Scientist: The target is a lipocalin-like domain-containing protein from the FCB group: MQTTRIRIVLLCPLFLIGCLAEDPSSFRTVDSLLTGMWTQVNDPTAPPTIDFNPDRTFSSFSSGVPGAAVRDFSGDFWQAGEVIVFRGTGPVEGVRVQFVHFTIQEDPLVLTMAPILPKFVNETIGVEDINGMSESDVESALRRFDGLPIPETALGYSFDYLK

The starting design is a 79-residue minibinder: MSGGFKELPELFILQIFALARRVPDSTEIRRAPPDHPDADFYSYEVTFRQRGQRYRLYLTEDDARLLRRALELARRERR

Folding the sequences together gives this model.
């Protein structure tokens, strides 16, 4: 029973750090820190909002425009380590798939996302038509990013979001 | 006061849609100069103006096609 107190203390730092899933089915769970509506705060682009749902769906919206609560891009997302992949549709016809590097800082709570450059994605997963990937293809491809260091030169513009 | 372009790296798809809605009148899409680095992959140049600052970035053909279509939709919705 006394070892339980020591384990609880040791587990608290691991829970704060270890929102990283160790379960092979981690692609099917959503990080609780990620869930909710985030608003982009840095310029130069318009500050969109993005809502991550517990069911692995997402929606994004243009912010600050009167009468423009129109969903711009929505669909499903998957997460492994510090990578999210979005697979969705918007007002422009066709499915789009985008791989994104992300981090979450606490105190204050800040989500930072940057697109992983398409050339790096193509080289990593061996797929030329990223947008043509099915949901199962996306899940398989995401395994190639699990634990993979992504150099800063492979990242696009970094966006910060507040909840 | 900036007369030059601020260079941006590639944008996330959410920002492409947001760009089309926020600054449709100043957003222009052109073929990238053939001597631009990686011009066979980033084959389109996009420029826009926001708050007096001009910006430039380079897109793949697929992303430029997306932005062009999003600009068309944004213009129709404003009318």
């Amino acid at each position: 029973m006394q070892t339980t107190r020591i384990r609880i203390v040791l587990l608290c730092p691991l829970f704060l750090i270890g929102c990283l899933a160790e379960d092979p089915s981690s692609f099917r769970t959503v990080d609780s820190l990620l869930t909710g509506m985030w608003t982009q705060v840095n310029d130069p682009t318009a500050p969109p909002t993005i809502d991550f749902n517990p069911d692995r769906t997402f929606s994004s919206f243009s912010s600050g425009v009167p009468g423009a609560a129109v969903r711009d891009f929505s669909g499903d997302f998957w997460q492994a380590g510090e990578v999210i992949v979005f697979r969705g549709t918007g007002p422009v016809e066709g499915v789009r798939v985008q791989f994104v590097h992300f981090t979450i800082q606490e105190d204050p709570l800040v989500l930072t996302m940057a697109p992983i450059l398409p050339k790096f994605v193509n080289e990593t997963i061996g797929v030329e038509d990223i947008n043509g990937m099915s949901e199962s293809d996306v899940e398989s491809a995401l395994r190639r990013f699990d634990g993979l260091p992504i150099p800063e030169t492979a990242l696009g513009y970094s966006f910060d979001y507040l909840k | 006061m900036s007369g030059g372009f601020k260079e941006l790296p590639e944008l996330f798809i959410l920002q492409i849609f947001a760009l089309a809605r926020r600054v449709p009148d100043s957003t222009e899409i052109r073929r990238a100069p053939p001597d631009h680095p990686d011009a066979d992959f980033y084959s389109y140049e996009v420029t826009f103006r926001q708050r007096g600052q001009r910006y430039r970035l380079y897109l793949t053909e697929d992303d430029a096609r997306l932005l062009r279509r999003a600009l068309e939709l944004a213009r129709r919705e404003r009318r």

Where do they meet?

Colleague: All structures and outcomes here are computed by prediction, not measured. The binder's opening loop and first helix lie across target strands bearing Phe73, Gln98, Val100 and Phe159. Its second helix meets the target's Pro91–Val92 loop, and other binder loops reach Pro118 and Lys119.

Scientist: Take the start as the parent, the best design so far. Binder Arg69, in the second helix, touches target Val92. Does Arg69Tyr make a better binder?

Colleague: No, it's predicted to be no different. The ring reaches Pro91 too, but the pose shifts, and contacts elsewhere are both gained and lost, perhaps cancelling out. The parent stays.

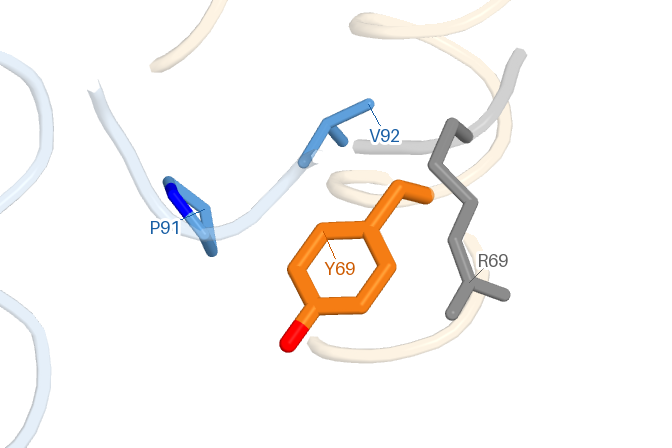
Arg69Tyr by target Pro91 and Val92, with the old side chain gray, the new one orange and target residues blue. In every panel, a dashed line is a polar contact in that particular model; the description keeps to bonds found in a majority of the models.

Scientist: Binder Gln15 touches target Thr45 and Phe159, Phe41 meets Pro118 and Lys119, and Gln50 hydrogen-bonds to Pro44's backbone. What's the verdict on Gln15Ser/Phe41Gln/Gln50Met?

Colleague: Neutral: predicted binding is about unchanged, so none is kept. Ser15 hydrogen-bonds to Thr45's backbone, Gln41 only grazes Pro118, and Met50 rests against Pro44. The original side chains seem replaceable, though their effects could offset each other.

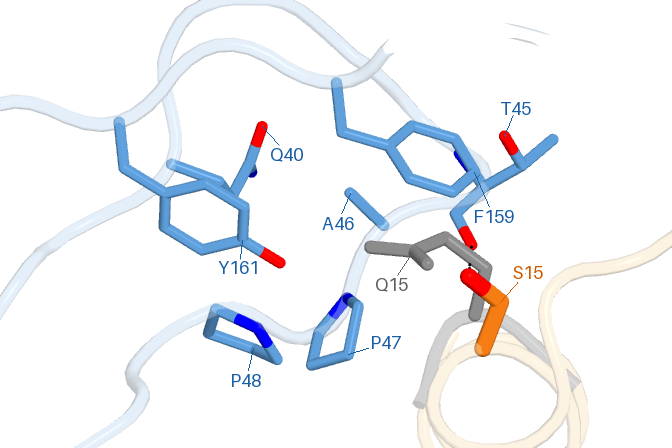
Gln15Ser near target Thr45, Ala46 and Phe159.

Scientist: Glu10, in the binder's opening loop, lies against target Leu117 and Pro118. Is the Glu10Ile variant a weaker or stronger partner?

Colleague: Apparently neither, in the model, so it's set aside. Isoleucine keeps Leu117 but loses Pro118. Simply swapping the charge for a hydrophobic side chain seems insufficient.

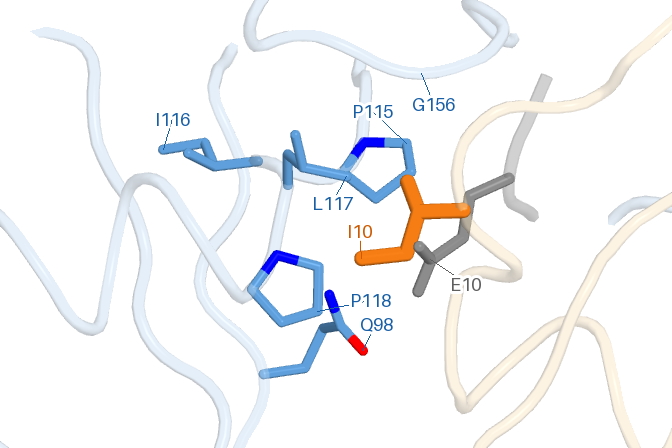
Glu10Ile near target Leu117 and Pro118.

Scientist: Besides Glu10, consider binder Phe17, in the first helix against target Asp72, Phe73, Pro91 and Val92, and Leu73, touching the last two. Does Glu10Lys/Phe17Arg/Leu73Met leave binding unchanged?

Colleague: No, predicted binding drops sharply, and the parent stands. The model can't place the binder reliably, so this step can't tell us which edit is responsible.

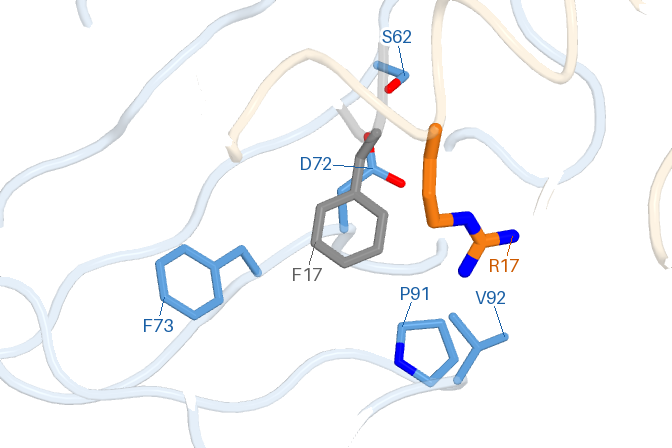
Phe17Arg near target Asp72, Phe73, Pro91 and Val92.

Scientist: Does Phe17Arg alone, replacing that same ring, improve the binder?

Colleague: No, it's predicted to be far worse, again without a dependable pose, and is dropped. Arginine might pair with Asp72, but the rest of that patch is nonpolar and probably wants a ring. This edit could account for the previous step by itself.

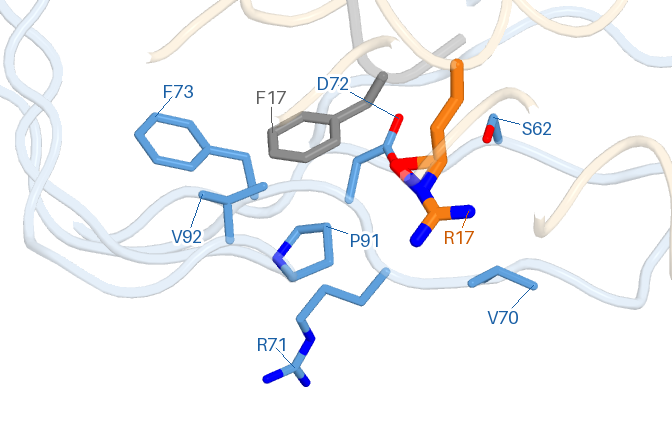
Phe17Arg beside target Asp72, Phe73, Pro91 and Val92.

Scientist: Binder Arg22 brushes target Ala46 and Ser63, Asp38 brushes Lys119, and Leu66 lies against Val92 and Arg96. What's the verdict on Arg22Ile/Asp38Trp/Leu66Glu?

Colleague: Unfavourable, with weaker predicted binding and an uncertain placement, so we keep the parent. A charge beside nonpolar Val92 could be costly, but so could either other edit.

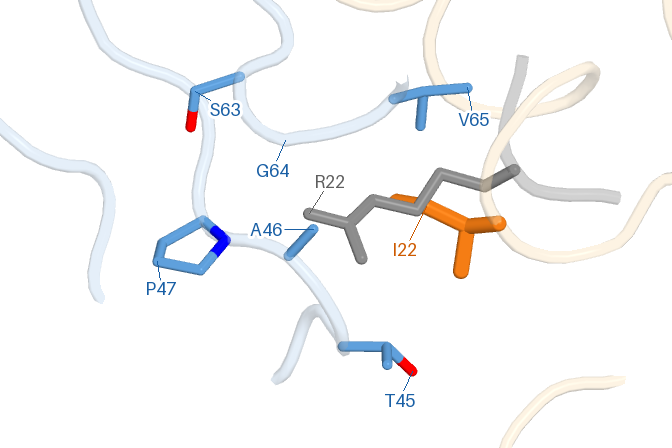
Arg22Ile near target Thr45, Ala46 and Ser63.

Scientist: Ile13, in the binder's first helix, contacts target Phe73, Arg96 and Gln98, with a backbone hydrogen bond to Gln98. Is Ile13Ser a weaker or stronger partner?

Colleague: Neither, as predicted, and it isn't adopted. Serine keeps Phe73 and the backbone bond, and hydrogen-bonds to Arg96, which may repay the lost bulk.

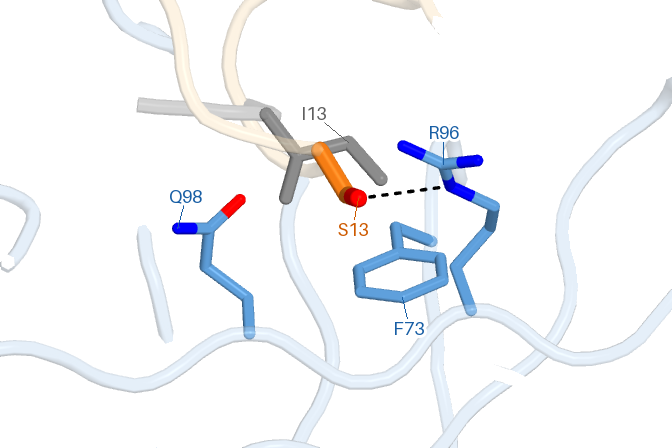
Ile13Ser with target Phe73, Arg96 and Gln98.

Scientist: Binder Leu11 skims target Thr45, Pro115 and Phe159, Ala18 skims Ala46 and Ser62, and Phe41 rests on Pro118 and Lys119. Does Leu11Lys/Ala18Glu/Phe41Arg leave binding as it is?

Colleague: No, computed binding falls a long way, with no trustworthy pose, and the edits are discarded. All three put charges on nonpolar positions. Arg41 might repel Lys119, which the glutamine tried earlier wouldn't, but nothing isolates that.

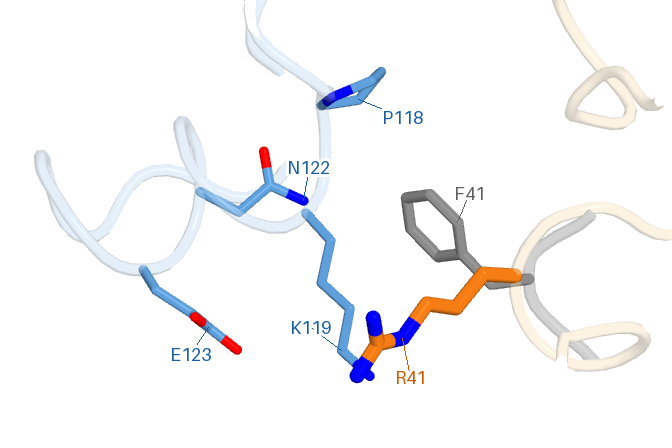
Phe41Arg, laid onto the parent's pose, near target Pro118 and Lys119.

Scientist: Binder Leu14 contacts target Phe73, Tyr42 lightly touches Leu117 and Pro118, and Ala70 just reaches Val92. Does Leu14Gln/Tyr42Met/Ala70Trp make a better binder?

Colleague: No, a worse one by prediction, so the parent holds. The pose is unsettled. Polar glutamine may suit Phe73 poorly, or tryptophan may crowd Val92, but we can't separate the edits.

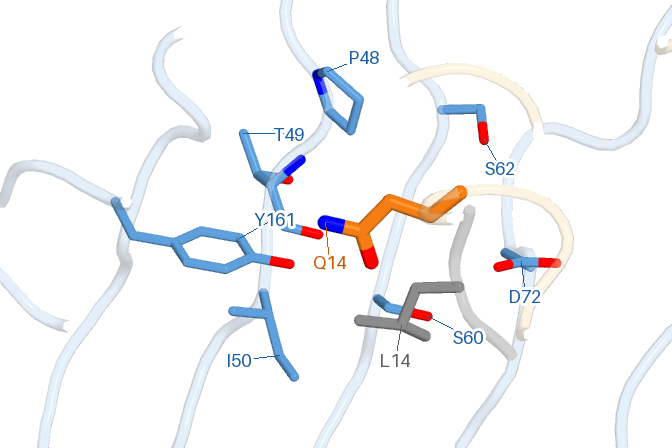
Leu14Gln near target Ile50, Ser60 and Ser62.

Scientist: Binder Phe17 sits by target Phe73 and Val92, Arg51 has no lasting target contact, and Tyr55 touches Pro44. What's the verdict on Phe17Arg/Arg51Tyr/Tyr55Phe?

Colleague: Very unfavourable in the prediction, with no reliable placement, and nothing carries forward. Phe17Arg did comparable harm alone, so the other two evidently don't rescue it.

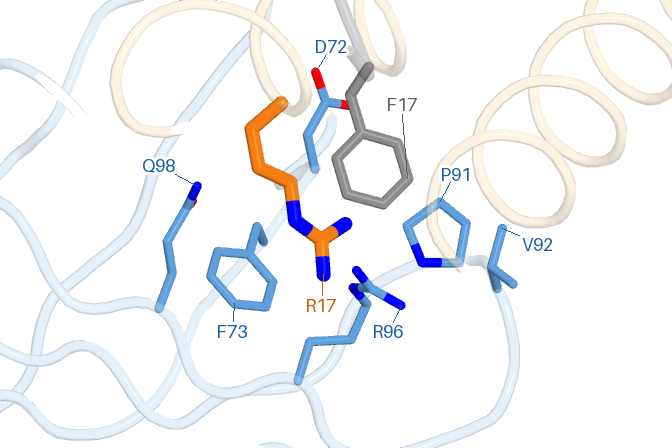
Phe17Arg, laid onto the parent's pose, near target Asp72, Phe73 and Val92.

Scientist: Ala18, in the binder's first helix, only grazes target Ala46 and Ser62. Is Ala18Ser a weaker or stronger partner?

Colleague: Apparently neither, by prediction, so alanine stays. Serine also brushes Thr45, Pro47 and Asp72, but all these contacts are probably too light to matter.

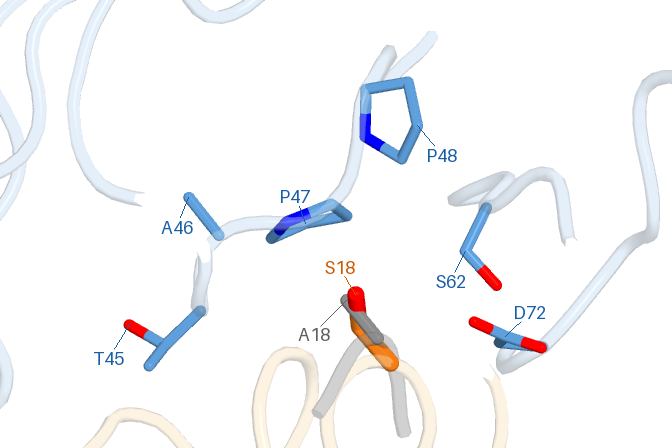
Ala18Ser near target Ala46, Ser62 and Asp72.

Scientist: Again, binder Phe17 meets target Asp72, Phe73, Pro91 and Val92, Gln50 bonds to Pro44's backbone, and Arg51 has no steady partner. Does Phe17Tyr/Gln50Gly/Arg51Asp leave binding unchanged?

Colleague: No, predicted binding goes up, and this becomes the parent. Tyr17 keeps the ring's contacts, adds Gly90 and hydrogen-bonds to Val92's backbone. Gly50 gives up its bond, Asp51 stays without a steady contact, and binder Arg21 nestles against Ser62. A ring with an added hydroxyl is a plausible explanation, but the credit belongs to the trio.

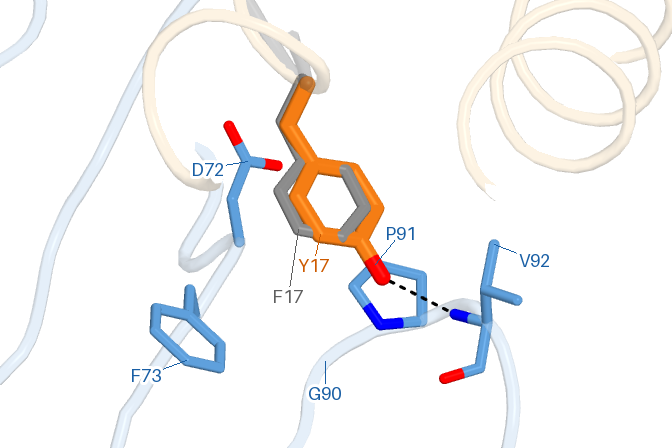
Phe17Tyr with target Asp72, Phe73, Gly90, Pro91 and Val92.

Scientist: In this parent, binder Arg22 contacts target Thr45 and Ala46, Tyr55 touches Pro44, and Asp63 forms a salt bridge with Arg96. Does Arg22Trp/Tyr55Met/Asp63Leu make a better binder?

Colleague: No, the prediction is far worse, with no secure pose, so they're dropped. Leucine can't make that salt bridge, and tryptophan may fit poorly by Thr45, but the cause is unresolved.

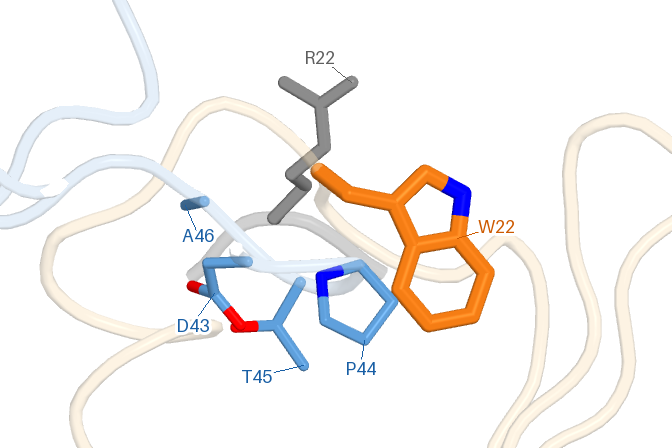
Arg22Trp, laid onto the parent's pose, near target Asp43, Thr45 and Ala46.

Scientist: Binder Glu10 lies against target Leu117 and Pro118, and now shares a backbone hydrogen bond with Tyr157. What's the verdict on Glu10Tyr?

Colleague: Highly favourable: predicted binding improves greatly, giving a new parent. Tyrosine has the same partners, so those contacts alone don't explain it. A broad ring may cover Leu117 and Pro118 better than glutamate, or than the isoleucine tried on the earlier parent. Elsewhere, binder Leu11 gains a backbone bond to Gln98, Asp38 meets Lys119 and Phe41 reaches Asn122, while some other contacts lapse.

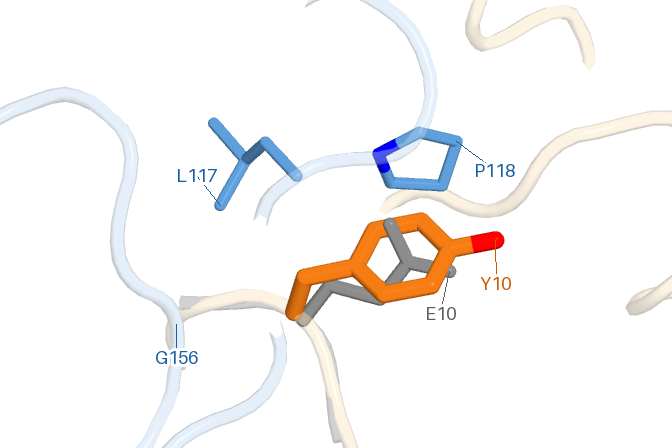
Glu10Tyr with target Leu117, Pro118 and Gly156.

Scientist: Binder Tyr10 covers target Leu117 and Pro118, Phe12 sits among Phe86, Gln98, Val100 and Pro115, and Leu66 meets Val92 and Arg96. Is Tyr10Lys/Phe12Arg/Leu66Val a weaker or stronger partner?

Colleague: Weaker, the model suggests, so the parent stays. Lys10 loses Pro118, Arg12 leaves Phe86 and Val100 while reaching Pro118, and Val66 loses Arg96. The backbone bond to Gln98 passes from binder Leu11 to Leu14. Trading rings for charges on nonpolar surfaces probably hurts, though no single edit can be blamed.

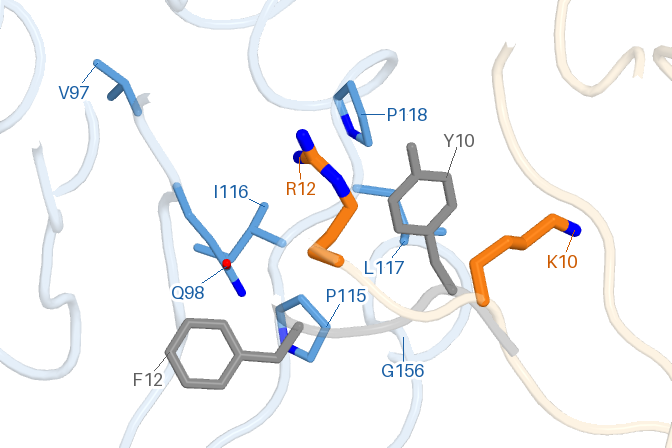
Phe12Arg and Tyr10Lys near target Gln98, Pro115, Leu117 and Pro118.

Scientist: Which design comes out best overall?

Colleague: The one carrying Glu10Tyr/Phe17Tyr/Gln50Gly/Arg51Asp, predicted to bind far better than the start, with a confidently modelled interface: MSGGFKELPYLFILQIYALARRVPDSTEIRRAPPDHPDADFYSYEVTFRGDGQRYRLYLTEDDARLLRRALELARRERR

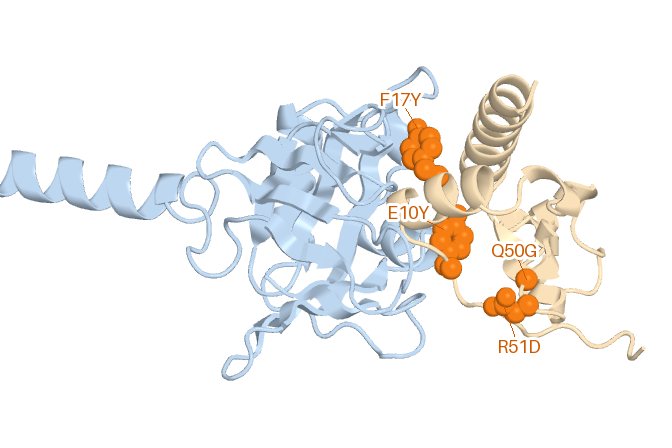
The final complex, target pale blue and binder pale orange, with side chains that differ from the start as orange spheres.

Scientist: So what does this target want from a binder?

Colleague: The predictions favor aromatic rings on its nonpolar patches. The clearest cases are tyrosine at binder position 10, over target Leu117 and Pro118, and a ring at 17 by Pro91 and Val92, where tyrosine can also bond to the backbone. With less direct support, they favor keeping Phe12 against Phe86 and Val100, Leu14 against Phe73, and Leu66 against Val92.

Around these, the best model has backbone hydrogen bonds to target Gln98 and Tyr157, and salt bridges from binder Arg21, Arg22 and Asp38 to target Asp72, Asp43 and Lys119. Binder positions 13 and 18 tolerate serine, and 69 tyrosine, without predicted gain. Above all, avoid arginine at 17, and be wary of charges replacing the other nonpolar contacts, though that evidence comes only from combined edits.